Side-chain changes in a minibinder for a MOSC domain protein

The target is a MOSC domain protein from the Bacteroidota/Chlorobiota group: MDDARLAAYLQALEALRFDPIGRVVYLVESPEPGVHLLRAELPLEEGVGCPGDHARRHTPGREVSAMSLEVLRVLRVRPEVPGDNLILEGIDLRALRPGDRLLVGEVVLERSDRPHQPCGTFRARTSPEAFEAVAQTGLRGALFTVRRGGVVQVGDPVRKL

The starting binder has 63 residues: MKLDVNSEYDPDSGVYIVVAKLSEGDDEPTYVEIAFKDPADLAEKSKEAVEQVLEKAEEEAAA

Folding the sequences together gives this model.
């Protein structure tokens, strides 16, 4: 653990500000373990999540995940690395409460009761300092249930309903 | 130049992953991830991840 790097991450993350209106910057499909692919569009289905994902499409409350591009920029992590489906600019994901809804293009997502906490695979994919920084700040991202399906495109607007 | 090799169990997929990361100074790291089922294969998969991350980093530097 590099304590100076952790301190720098914590300071930069706590200084982040998020626009209330956001947009989709990257879309990620994970068709197999260890495979994270950038896509121009991503289908999302109620009761499923992302049909092309190997894991999350069968897990209630974990159908779709999102992560902030601003956070990944601070941590110097490429957008596909953590494996979250939606990499968003704007929208304060940490401020969402369970039951809050996002409109992403024409798709409606509802923030899950389940927290999106960093795990050992996040630590392995990033670093001990990145893991600890998102754990302490609550900026790992958010989990959602799909309430209205559709196809999300890169560049789609994102707003809280 | 820093080379990190880490492994974890991925409960979502039910497999182990090994991640090799190669970085230079403040540059974004080059990253390779390999999934495997049998923990006895860790040494072999770690070697593969290191070889792949070095090759990938060379390709990126040449681009």
């Amino acid at each position: 653990m590099d304590d100076a790097r952790l301190a720098a991450y914590l300071q930069a993350l706590e200084a982040l500000r998020f626009d209330p209106i956001g947009r989709v910057v990257y879309l990620v499909e994970s068709p197999e373990p260890g495979v994270h692919l950038l896509r121009a569009e991503l289908p999302l289905e109620e009761g499923v999540g992302c049909p092309g994902d190997h894991a999350r499409r069968h897990t209630p409350g974990r159908e779709v995940s999102a992560m902030s591009l601003e956070v990944l920029r601070v941590l110097r992590v490429r957008p596909e690395v953590p494996g979250d489906n939606l990499i968003l600019e704007g929208i304060d994901l940490r401020a969402l409460r369970p039951g809050d809804r996002l409109l992403v293009g024409e798709v409606v997502l509802e923030r899950s009761d389940r927290p999106h906490q960093p795990c050992g695979t996040f630590r392995a994919r990033t670093s001990p300092e990145a893991f600890e920084a998102v754990a302490q700040t609550g900026l790992r991202g958010a989990l959602f249930t799909v309430r209205r399906g559709g196809v999300v495109q890169v560049g789609d607007p994102v707003r809280k309903l | 130049m820093k080379l990190d090799v880490n492994s974890e169990y991925d409960p979502d997929s039910g497999v182990y992953i090994v991640v090799a990361k190669l970085s230079e100074g403040d540059d974004e790291p080059t990253y390779v991830e390999i999934a495997f089922k049998d923990p006895a294969d860790l040494a072999e998969k770690s070697k593969e991840a290191v070889e792949q991350v070095l090759e990938k980093a060379e390709e990126e530097a040449a681009a």

The binder lays three strands against a target helix carrying Gly120, Thr121, Ala124 and Arg125, and against a target loop carrying Pro33 and Gly34. The loop after the binder's first strand reaches target His54 and Arg62, while the loop after its second meets target Arg76 and Arg78. All structures and binding effects described here come from computation, not measurement. Each mutant is compared with its parent, the best design so far, and all mutations are in the binder.

In the p.Ser13Asp mutant, the binder's hold on the target is predicted to be weaker. Binder Ser13, in the first loop, rests against target Pro33 and His54. Aspartate adds a charge that may be awkward to accommodate here, but the mutant cannot be placed reliably on the target, so the cause is uncertain.

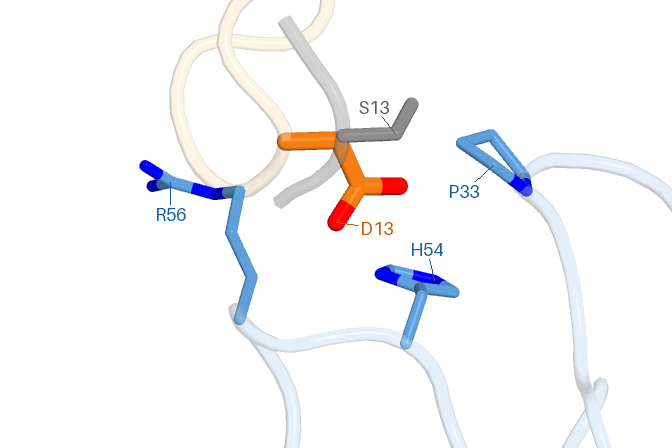
The p.Ser13Asp site, with the old side chain in gray, the new one in orange, and target Pro33, His54 and Arg56 in blue. Here and below, any dashes link polar atoms that lie close in one sampled model; the discussion ignores those that don't recur across predictions.

If p.Glu8Thr is tested, it is expected to come out ahead of the parent. Both residues lie against target Gly120, Thr121 and Ala124 from the first strand, and binder Ser13 now gains a hydrogen bond to target His54. Threonine is short and favors strands, so it may suit this close approach to the helix better than a long, charged glutamate. The mutation is kept.

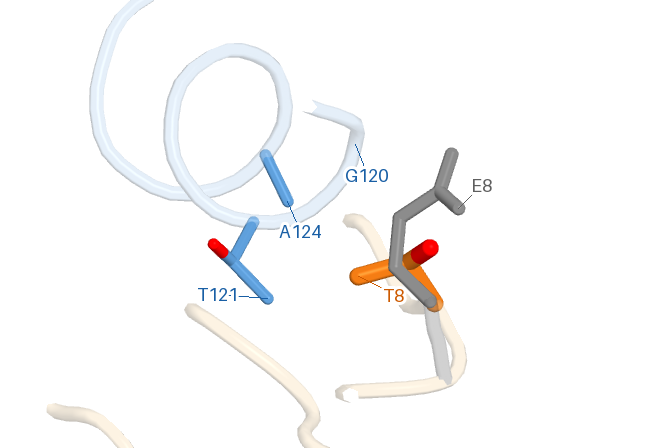
The p.Glu8Thr site beside target Gly120, Thr121 and Ala124.

Assuming the binder acquires p.Ser13Asp + p.Val15Met, the complex is predicted to be more stable. Binder Asp13 keeps the hydrogen bond to target His54, and Met15, on the second strand, takes over valine's contact with target Pro33. The backbones of binder Pro11, Asp12 and Asp13 gain hydrogen bonds to target Arg56, suggesting a better seated loop. Aspartate alone was unfavorable in the starting design, so its effect may depend on its neighbors, but neither mutation can be credited separately. Both are carried forward.

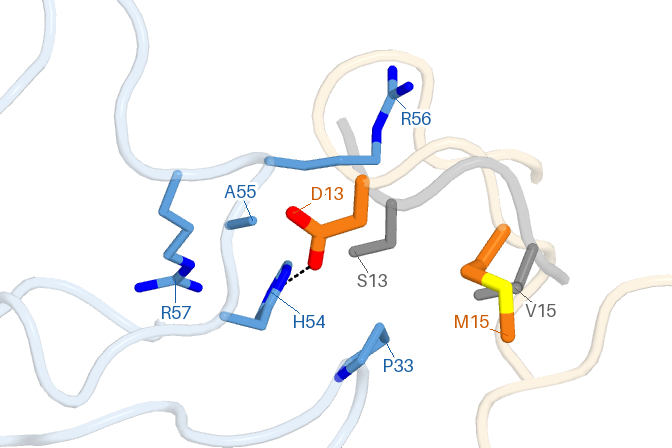
The p.Ser13Asp + p.Val15Met sites with target Pro33, His54 and Arg56.

Our model suggests that p.Asp12Leu hinders recognition of the target. In the parent's first loop, Asp12 forms salt bridges with target Arg62 and Arg114, and its backbone bonds to target Arg56. Leucine only grazes Arg56 and Arg62. A hydrocarbon side chain cannot pair with these positive charges, which probably explains the loss. Asp12 stays.

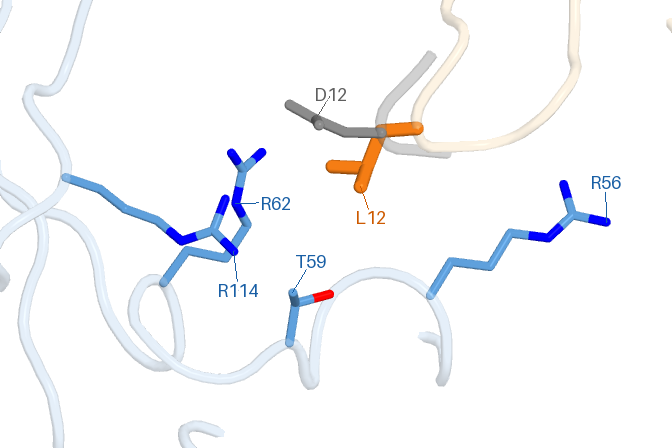
The p.Asp12Leu site among target Arg56, Arg62 and Arg114.

With p.Val19Gly, the binder's predicted grip on the target is far weaker. Binder Val19, on the second strand, sits against target Ala124 and Arg125, and the mutant has no dependable bound arrangement. Glycine removes the nonpolar side chain and may also loosen the strand. The parent keeps valine.

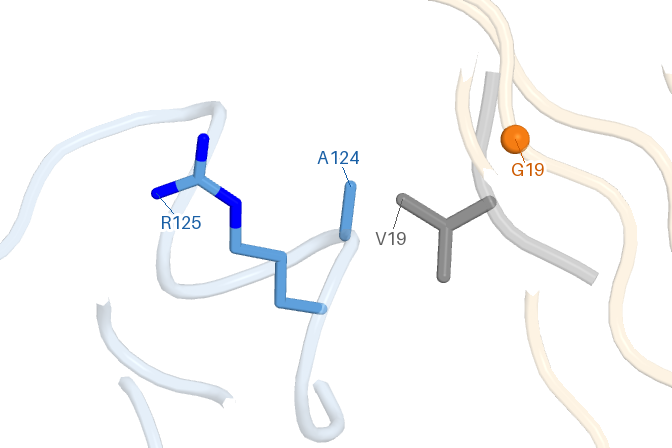
The p.Val19Gly site facing target Ala124 and Arg125.

Put to the test, p.Glu33Ser is expected to fall far behind the parent. Binder Glu33, on the third strand, touches target Gly34 and forms a salt bridge with target Arg125. Serine has neither the reach nor the charge for that pairing, a likely reason why no convincing complex emerges. The mutation is discarded.

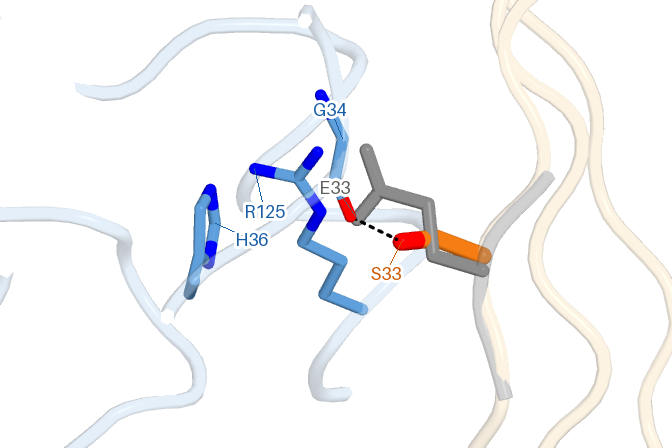
The p.Glu33Ser site with target Gly34, His36 and Arg125.

Once the binder acquires p.Lys21Ile, the modelled complex is far more stable. Binder Lys21, on the second strand, hydrogen-bonds to the backbone of target Ala124 and Thr126, whereas isoleucine only brushes that stretch. Elsewhere, binder Asn6 gains a hydrogen bond to the target Ala124 backbone, binder Tyr31 shifts from target Arg125 to Arg78, and binder Asp12 loses its bridge to target Arg114. These contacts do not readily explain so large a gain. Isoleucine may steady the strand, and shedding a positive charge may help near so many arginines. This mutant becomes the parent.

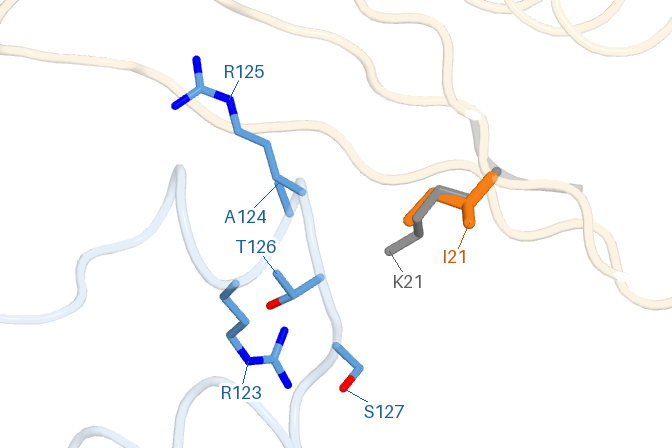
The p.Lys21Ile site alongside target Ala124, Arg125 and Thr126.

The model indicates that p.Asp13Gln impairs recognition of the target. Glutamine preserves the hydrogen bond to target His54 but loses the contact with target Pro33 and the backbone bond to target Arg56. Neighboring binder Asp12 also gives up its bond to Arg56 and its packing against target Arg62. The shorter, acidic Asp13 seems to position this loop better, and it is retained.

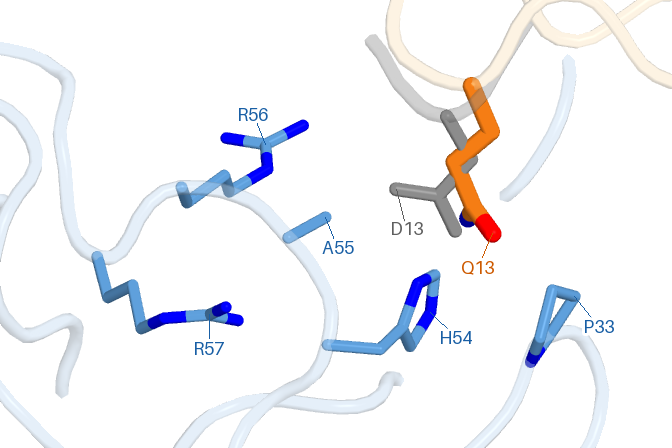
The p.Asp13Gln site with target Pro33, His54 and Arg56.

In the p.Ala35Lys mutant, the computed hold on the target is much weaker. Binder Ala35, on the third strand, sets its methyl group against target Pro33. No reliable placement is found with lysine, which may crowd the target loop or be repelled by nearby target Arg125. Alanine remains.

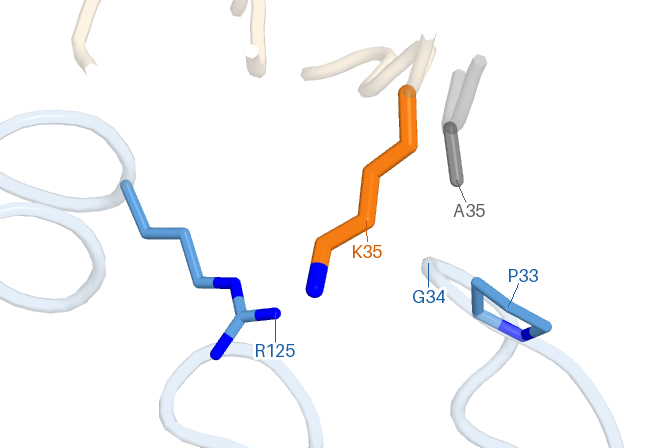
The p.Ala35Lys site near target Pro33, Gly34 and Arg125.

If p.Asp13Glu + p.Glu33Arg is tested, it is predicted to trail the parent by a wide margin. The first mutation lengthens the side chain that bonds to target His54, and the second turns the partner of target Arg125 from negative to positive. Charge reversal is a plausible cause, given the result with serine at binder position 33, but the mutations are not separated and their contacts cannot be modelled with confidence. Neither is kept.

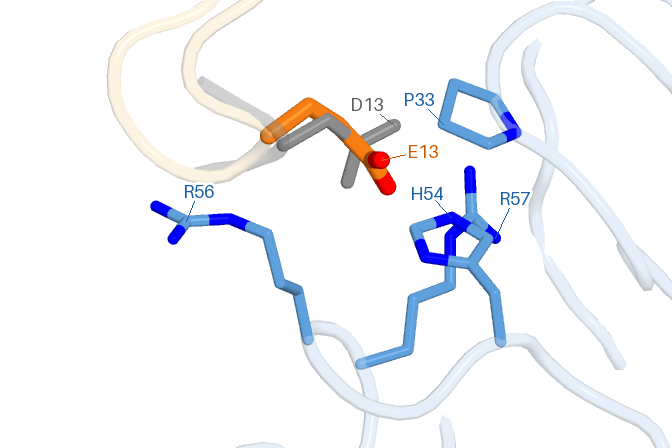
The p.Asp13Glu site, with the mutant superimposed on the parent's bound position, beside target Pro33, His54 and Arg56.

Should the binder acquire p.Thr8Ala + p.Pro29Gly, the complex is expected to be more stable. Binder Ala8 still meets target Gly120 and Thr121 but no longer reaches Ala124. In the second loop, Gly29 preserves proline's backbone hydrogen bond to target Arg78. Binder Asp12, Ile17 and Glu28 pick up contacts with target Arg114, Arg125 and Arg76, respectively, while others lapse, including the backbone bond from binder Asp27 to target Arg76. A smaller side chain and a freer loop may together let the sheet settle differently. Both mutations pass to the new parent.

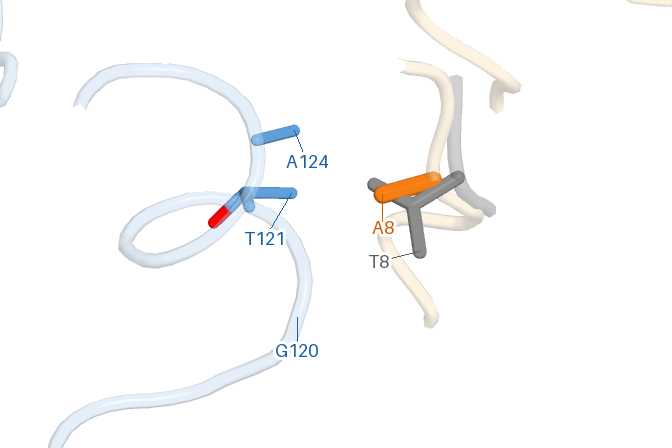
The p.Thr8Ala site opposite target Gly120, Thr121 and Ala124.

Our model suggests that p.Tyr31Val enhances recognition of the target. On the binder's third strand, tyrosine leans on target Val81 and Arg125. Valine keeps only the Val81 contact, while binder Ile21 comes to rest on target Thr126. A compact, strand-favoring side chain may allow a closer fit than the aromatic ring does. Val31 is adopted.

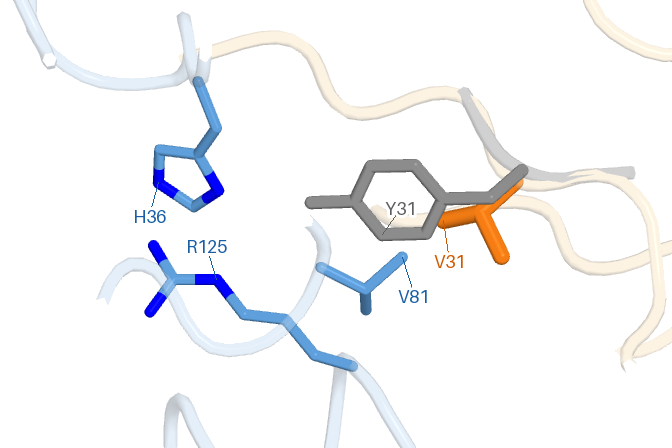
The p.Tyr31Val site with target His36, Val81 and Arg125.

In the p.Asp12Trp + p.Gly14Asp mutant, the predicted hold on the target is about the same. Binder Trp12 loses the salt bridge to target Arg62 but lies against Arg62 and Arg114 and keeps the backbone bond to target Arg56. Binder position 14, on the second strand, scarcely reaches Arg56 with either residue. An aromatic ring against arginines may compensate where leucine did not, or Asp14 may replace the lost charge. The parent is unchanged.

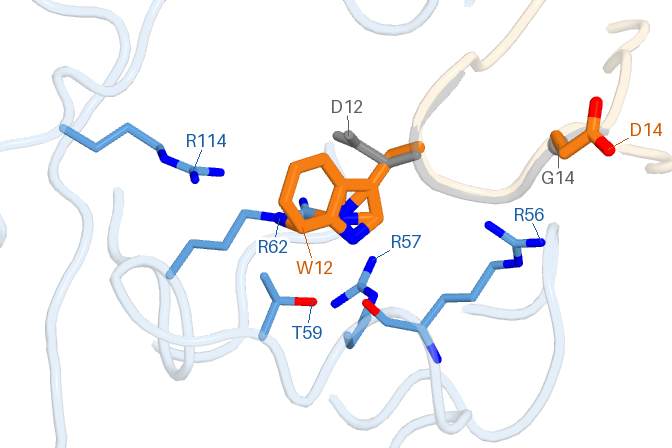
The p.Asp12Trp + p.Gly14Asp sites with target Arg56, Arg62 and Arg114.

On testing, p.Ile17Trp + p.Glu60Tyr is expected to come out far behind the parent. On the second strand, binder Ile17 contacts target Thr121 and Arg125, whereas tryptophan meets Thr121, Pro33 and Gly34. In the binder's helix, Tyr60 touches target Arg78 but cannot form glutamate's salt bridge, although binder Glu28 now makes one. Binder Ala8 loses target Thr121, and binder Asp12 loses contacts with target Arg56 and Arg62. The bulky tryptophan may displace the sheet, though either mutation could be responsible. Both are dropped.

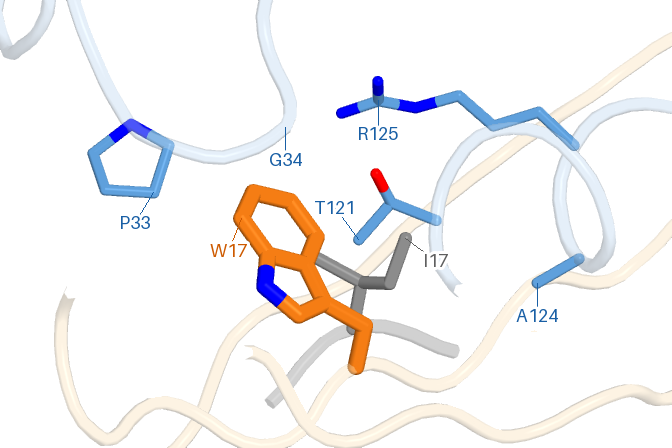
The p.Ile17Trp site among target Pro33, Gly34, Thr121 and Arg125.

Assuming the binder acquires p.Glu28Gln, the modelled complex is about as stable as before. Glu28, in the second loop, rests on target Arg76 and Arg78. Gln28 touches target Val77 and Val81 and hydrogen-bonds to the target backbone at Arg76, Arg78 and Arg125. However, binder Ile17 parts from target Arg125 and binder Ile21 from target Thr126, so gains and losses may cancel. Glu28 stays.

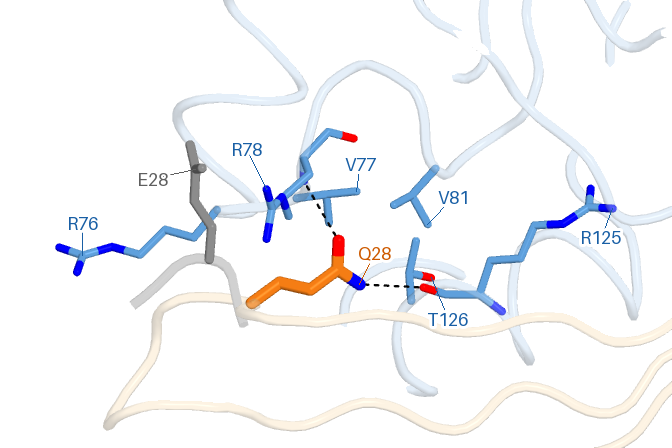
The p.Glu28Gln site with target Arg76, Val77, Arg78, Val81 and Arg125.

The model suggests that p.Val19Ala + p.Ile21Arg hinders recognition of the target. Binder Ala19 hardly reaches target Ala124 and Arg125, and Arg21 only skims target Arg76 and Thr126. Binder Asp26 gains a salt bridge to target Arg5, but binder Asn6 loses its bond to the target Ala124 backbone. Reduced packing at position 19 and a restored positive charge at 21 would both fit the earlier results, though their shares are unknown. The parent stands.

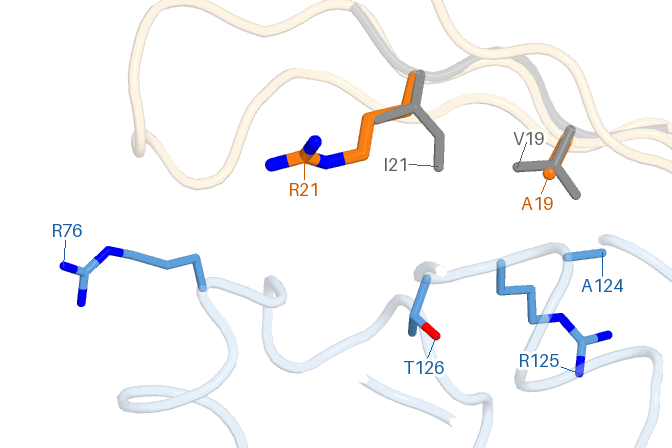
The p.Val19Ala + p.Ile21Arg sites with target Arg76, Ala124, Arg125 and Thr126.

The best design of the series differs from the start by p.Glu8Ala + p.Ser13Asp + p.Val15Met + p.Lys21Ile + p.Pro29Gly + p.Tyr31Val. It is predicted to bind far better, through a confidently modelled interface.

Its sequence is: MKLDVNSAYDPDDGMYIVVAILSEGDDEGTVVEIAFKDPADLAEKSKEAVEQVLEKAEEEAAA

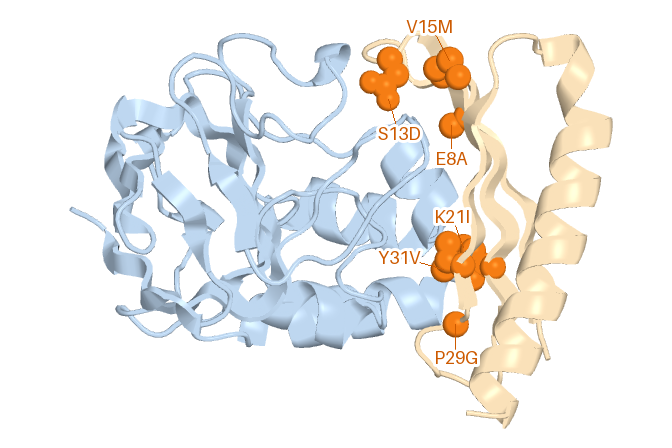
The whole final complex, with the target in pale blue, the binder in pale orange and the side chains that differ from the start as orange spheres.

Against this target, the predictions favor a sheet of modest nonpolar side chains bordered by acidic ones. Binder Ile17, Val19 and Ile21 cover the target helix from Thr121 to Thr126, and binder Val31 meets target Val81. Small residues suit binder positions 8 and 35, opposite target Gly120 and Pro33. Binder Met15 and Gly29 belong to the favored design, although each arrived with another mutation.

Among polar positions, the predictions favor binder Glu33 paired with target Arg125, and an Asp12 and Asp13 loop that engages target His54, Arg56 and Arg62. Tryptophan at binder position 12 is tolerated alongside Asp14. They argue against leucine at 12, glutamine at 13, shrinking Val19, removing the acid at 33, combining Trp17 with Tyr60, and placing positive side chains at 21 or 35, where they face a surface already rich in arginine.